# Mutating a nanobody against a GNAT family acetyltransferase

The target is a GNAT family acetyltransferase from Bacillota: MEIYEVEKRTAQLLTSLLDIWEGSVRATHHFLSDAEIDRIREYVPQALTGVKHLIVAKNDRGEPVAFMGTDLDEQGDPYPLLYMKLM

The starting nanobody, numbered sequentially along its chain, is: EVQLVESGGGLVQPGGSLRLSCAASGFTDEFWLDSWVRQAPGKGLEWVSYIIPVIGSINYADSVKGRFTISRDNSKNTLYLQMNSLRAEDTASYYCARDDLLFGGFDVWGQGTLVTVSS

Predicted structure:
Amino acid sequence: MEIYEVEKRTAQLLTSLLDIWEGSVRATHHFLSDAEIDRIREYVPQALTGVKHLIVAKNDRGEPVAFMGTDLDEQGDPYPLLYMKLM
Amino acid sequence: EVQLVESGGGLVQPGGSLRLSCAASGFTDEFWLDSWVRQAPGKGLEWVSYIIPVIGSINYADSVKGRFTISRDNSKNTLYLQMNSLRAEDTASYYCARDDLLFGGFDVWGQGTLVTVSS
Repeated sequence: MEIYEVEKRTAQLLTSLLDIWEGSVRATHHFLSDAEIDRIREYVPQALTGVKHLIVAKNDRGEPVAFMGTDLDEQGDPYPLLYMKLM
Repeated sequence: EVQLVESGGGLVQPGGSLRLSCAASGFTDEFWLDSWVRQAPGKGLEWVSYIIPVIGSINYADSVKGRFTISRDNSKNTLYLQMNSLRAEDTASYYCARDDLLFGGFDVWGQGTLVTVSS
């Protein structure tokens, strides 16, 4: 397991994170419809591009399995949230 | 730091109306699920309504459909619940709550505002 802060947010990485996001949101927000999740999904890549700090965990095969992001406040306090691939 | 502050509760007669407000601070993105949840005296929590501003989705519990309207003023970062045709069973403490759909894993709750519907 390796954890790193992303320096270049490539399209390939963002696609992998979208899959992690979708899997997590479906597992934790059962009340959301497929249509609602699909609509939110359209905005997620833009949001991941814009977050100040994007941190990714990858497995021994180099595959992303979790991420978190933060837009720090003035005091530098992170407000981190974590999505994890369900295993 | 994210904070939610409810206001607008009070005593009202059956059939009356109230508008609750929930002022939010500390957030600037649109990836929230904002909700109203209520707790009647001596009872558990009951979900009332939610809104997802980024996609414009709105849903209500069956018990309030047609009587309550959830809305949001993005310029004031304020969530509203317009309550019409109030009934005694609507008596409860009303809480606003926010769940971040983009990064998940936390809920922020306000302190609540009391609504009493009594003749």

All structures and binding outcomes here are computed predictions, not measurements.

1. Scoring L101->F in the binder's CDR3 suggests essentially unchanged predicted binding. Both residues rest against target H29 and hydrogen-bond through their backbone to target W21. Phenylalanine adds packing on target I40 and a backbone hydrogen bond to target Y83, but the extra contacts bring no clear benefit. The starting design remains the current lead.

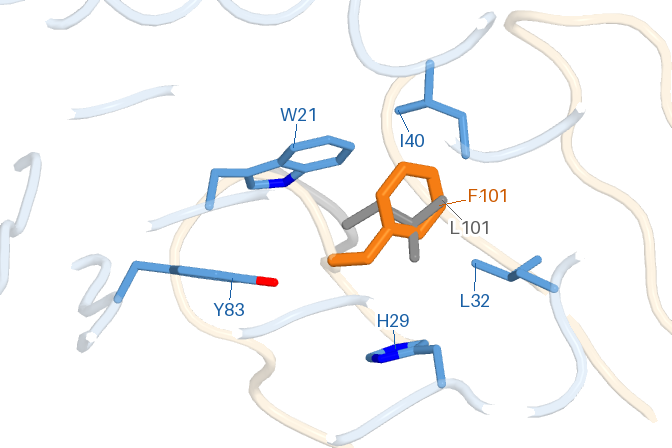
L101->F near target W21, H29, I40 and Y83, with the old side chain gray, the new one orange and target residues blue. Throughout, dashed lines are the polar contacts of just the one model drawn; the discussion ignores those that don't recur across predictions.

2. In simulations of the complex, the CDR2 variant S57->R is predicted to bind less favorably than the current lead. Serine touches target E36 and hydrogen-bonds to it. Arginine could in principle pair with that acid, but the model cannot place it reliably. The site may have too little room for so long a side chain, and S57 stays.

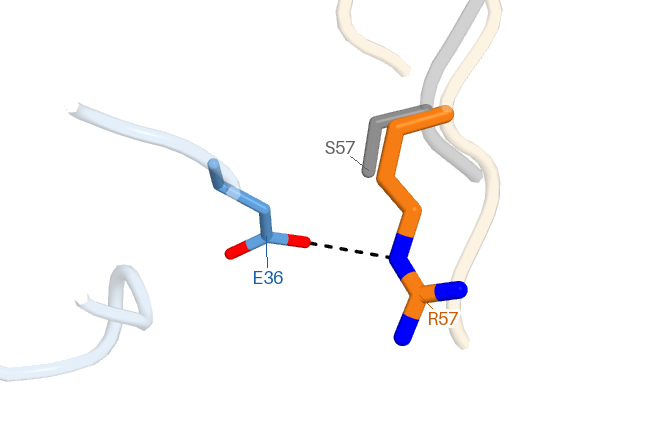
S57->R beside target E36.

3. Per the model, predicted binding after Y50->R in CDR2 and L102->N in CDR3 moves neither up nor down appreciably. Y50 packs against target F31 and L32 and hydrogen-bonds to E36; arginine keeps the F31 contact and forms a salt bridge with E36. The pose shifts, residue 102 trades target V44 and A47 for L82, and binder N59 loses its hydrogen bond to target E36. Gains and losses may cancel, and neither mutation is kept.

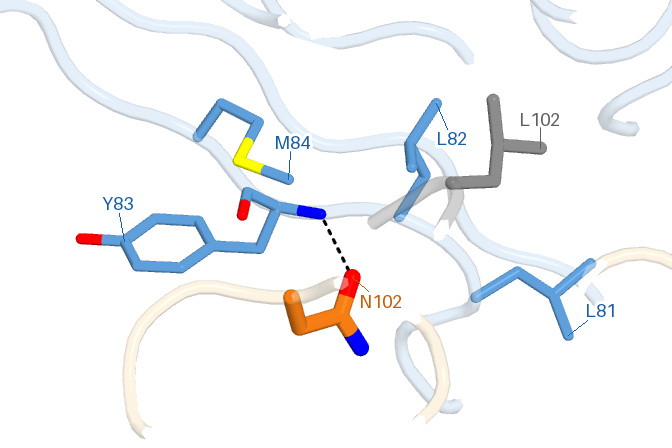
L102->N near target L81, L82, Y83 and M84, with the old binder laid onto the new pose.

4. According to the prediction, the CDR3 variant F106->W binds much like the current lead. Phenylalanine lies against Y79 and L81 in a target strand, whereas tryptophan only grazes P80. Losing this packing costs little, suggesting that position 106 is peripheral. The lead is unchanged.

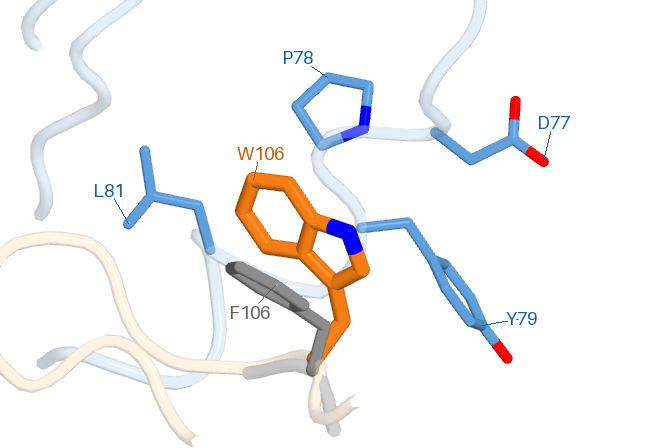
F106->W near target D77, P78, Y79 and L81.

5. Y50->I, compared with the current lead, is predicted to reduce affinity. It removes the ring that meets target F31 and L32 and the hydroxyl able to bond with E36, and no dependable pose emerges. Isoleucine branches right next to the backbone, a shape that may fit poorly here. The mutation is dropped.

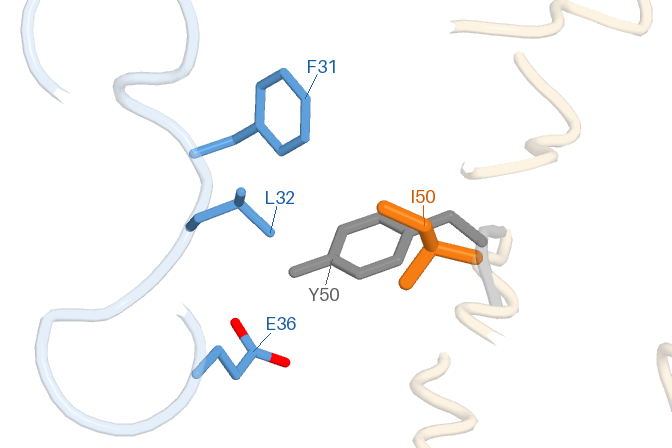
Y50->I beside target F31, L32 and E36.

6. Pairing I52->A in CDR2 with D99->S in CDR3 seems to diminish modelled affinity. In the lead, I52 touches target I40, while D99 packs against target H29 and hydrogen-bonds to it. The shorter replacements may fail to reach these partners, but their placement is uncertain and neither can be blamed alone. Both are discarded.

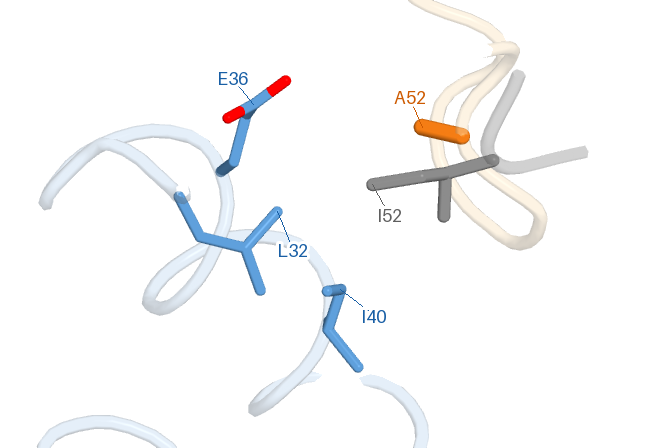
I52->A near target L32, E36 and I40, with the variant laid onto the earlier pose.

7. Scoring I52->D suggests poorer predicted binding, so isoleucine stays. The model gives no trustworthy arrangement to replace its contact with target I40. A plausible explanation is that aspartate puts a negative charge beside this hydrophobic helix residue and near the target's acidic E36.

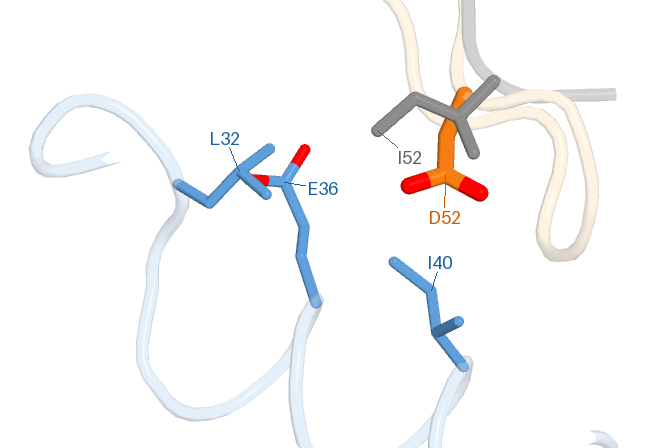
I52->D near target L32, E36 and I40, with the variant laid onto the earlier pose.

8. In simulations, the variant carrying L33->Y in CDR1 and L102->P in CDR3 is predicted to bind less favorably than the current lead. L33 normally meets target F31, and L102 meets target V44 and A47; the new contacts are unresolved. Tyrosine may crowd its site, or proline may distort the loop, but this pair cannot separate those possibilities. Neither is retained.

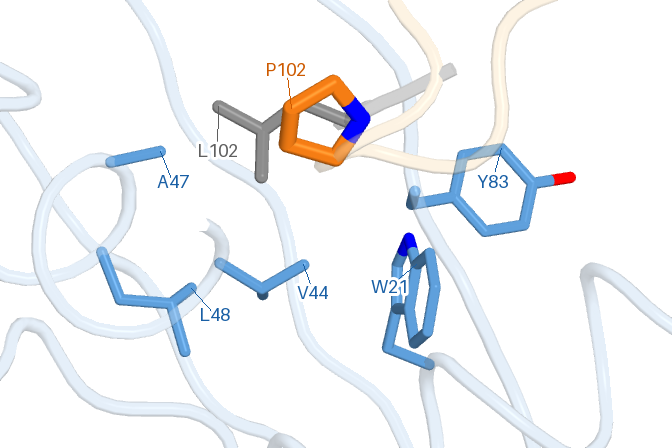
L102->P among target W21, V44, A47, L48 and Y83.

9. Per the model, expected binding after W32->D in CDR1 and G104->Y in CDR3 moves upward. Binder residue 32 has no consistent target contact before or after. G104 brushes target L81, L82 and Y83, while Y104 brushes only L81. Nearby, binder F103 gains target A47 and loses F67 and G69. These contacts do not explain the gain or show which mutation supplies it. Both enter the new lead.

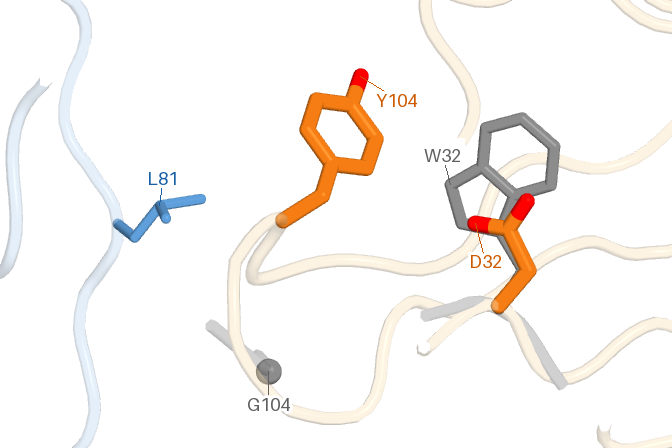
G104->Y and W32->D with target L81, the old binder laid onto the new pose.

10. According to the prediction, the Y50->L variant binds far better than the current lead, and replaces it. Leucine keeps the contact with target F31 but gives up L32 and E36. Elsewhere, binder F31 gains target V44, binder V54 gains target I40, and binder L102 forms a backbone-to-backbone hydrogen bond with target Y83, although binder I52, S57 and F103 each lose some packing. A smaller side chain may let the surfaces settle together differently. Isoleucine's earlier setback could reflect its different branch point, or the absence then of D32 and Y104.

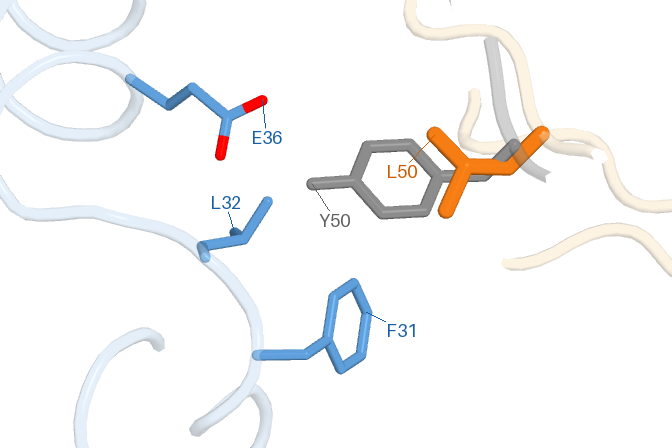
Y50->L beside target F31, L32 and E36.

11. V54->I in CDR2 is predicted to roughly preserve the current lead's affinity. Valine touches both I40 and Y43 on the target helix, while isoleucine touches only Y43. Binder I55 also loses target Y43, and binder L102 loses target V44. The extra carbon appears tolerated without being useful, and V54 stays.

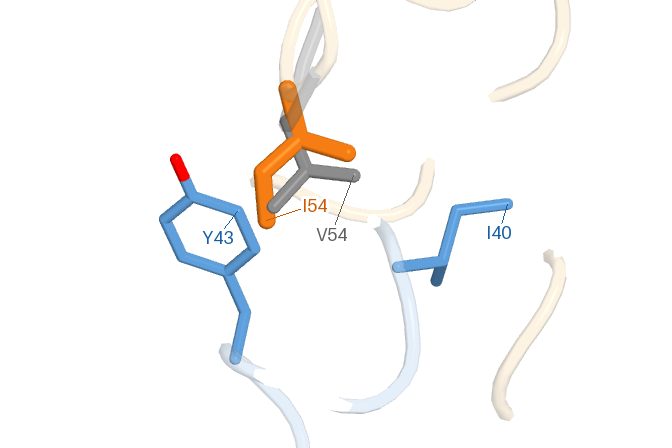
V54->I beside target I40 and Y43.

12. I55->A in CDR2 seems to diminish computed affinity sharply. Isoleucine spans target E36, R39, I40 and Y43, and its backbone hydrogen-bonds to R39. With alanine, the model finds no convincing pose. Alanine has the same backbone groups, so the loss probably comes from removing the hydrophobic bulk that covers this helix face. I55 is retained.

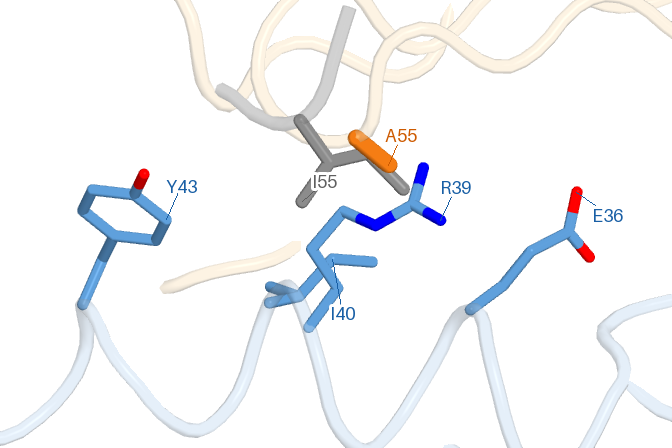
I55->A among target E36, R39, I40 and Y43.

13. Scoring D100->N in CDR3 suggests better predicted binding, and this variant becomes the lead. Neither residue makes a stable contact with the target, so direct interactions offer no explanation. Removing a negative charge while keeping nearly the same shape might alter the loop's conformation or its electrostatics.

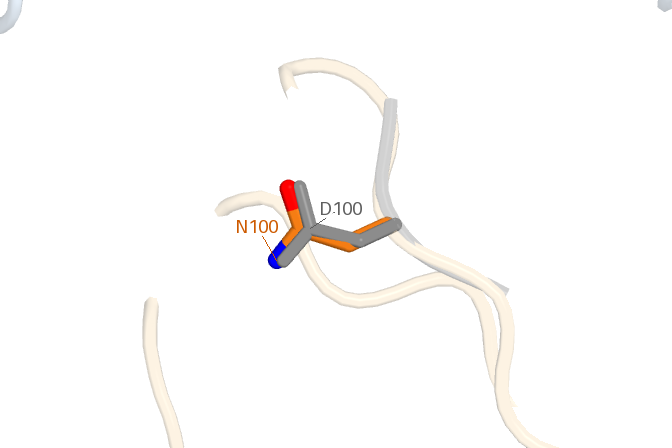
D100->N, with no target residue close enough to draw.

14. In simulations, the Y104->R variant is predicted to bind far less favorably than the current lead. By this stage Y104 is much more engaged than when introduced: it packs against target T28, Y83, M84, K85 and M87, and shares a backbone-to-backbone hydrogen bond with Y83. Arginine contacts only target L81, which binder F103 loses. A flat aromatic ring probably suits this surface better than a flexible, charged chain, and Y104 stays.

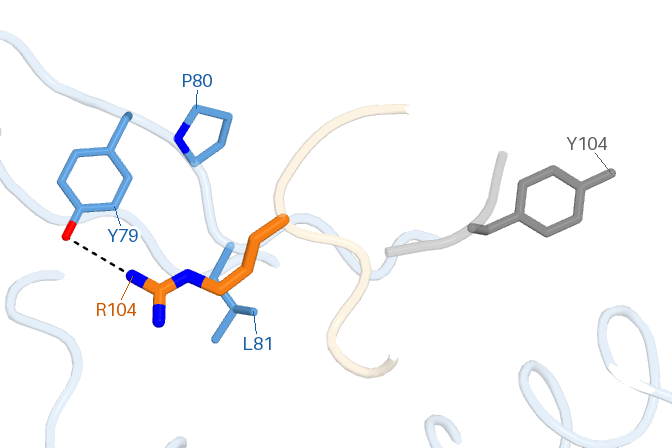
Y104->R near target Y79, P80 and L81, with the old binder laid onto the new pose.

15. Per the model, computed binding after L50->K stays about level. Lysine preserves the packing on target F31, presumably through its hydrocarbon stem, and adds a salt bridge to target E36. Binder D99 also gains packing on target H29. The cost of stripping water from the charges may offset their attraction. The lead keeps leucine.

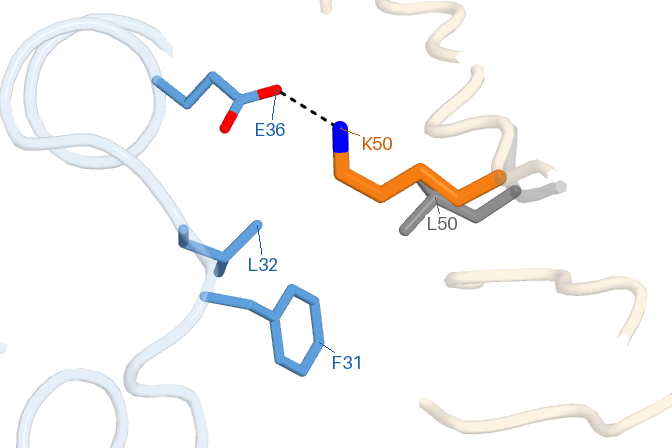
L50->K beside target F31, L32 and E36.

16. According to the prediction, the CDR3 variant with D99->Q and L102->W binds far worse than the current lead. D99 hydrogen-bonds to target H29, while L102 sits against target V44 and L82 and pairs its backbone with Y83. Neither replacement can be positioned with confidence. Glutamine may disturb the polar contact, or tryptophan may overfill the leucine's space. Their effects cannot be separated, and both are dropped.

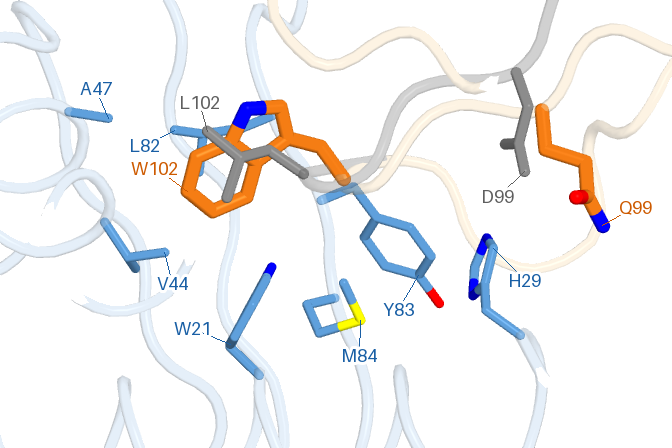
L102->W and D99->Q near target W21, H29, V44, L82 and Y83.

The best design carries W32->D, Y50->L, D100->N and G104->Y. It is predicted to bind far better than the starting nanobody, with a confidently modelled interface.

Its sequence is: EVQLVESGGGLVQPGGSLRLSCAASGFTDEFDLDSWVRQAPGKGLEWVSLIIPVIGSINYADSVKGRFTISRDNSKNTLYLQMNSLRAEDTASYYCARDNLLFYGFDVWGQGTLVTVSS

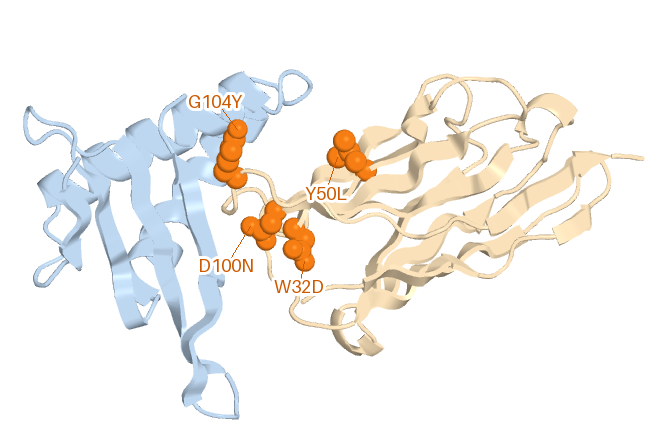
The final complex, with the target pale blue, the binder pale orange and side chains that differ from the start as orange spheres.

For this target, the predictions favor hydrophobic coverage of a helix and a strand. Binder F31, V54 and I55 cover the target helix around I40 and Y43, with side-chain bulk at 55 especially important. Binder L102, F103 and Y104 line the target strand from P80 to K85, and both 102 and 104 bond to the backbone of target Y83. The favored arrangement there is leucine followed by two aromatic residues. At binder position 50, facing target F31, leucine and lysine do about equally well, so a salt bridge appears optional.

Around this core, the favored design keeps short polar side chains: S57 and N59 for target E36, and D99 for target H29. The predictions also prefer asparagine to aspartate at binder position 100, while the contribution of binder D32 remains unknown. They argue against arginine at 57 or 104, aspartate at 52, alanine at 55 and, at least in the starting background, isoleucine at 50. Proline and tryptophan at 102 also warrant caution, although each appears only alongside another mutation.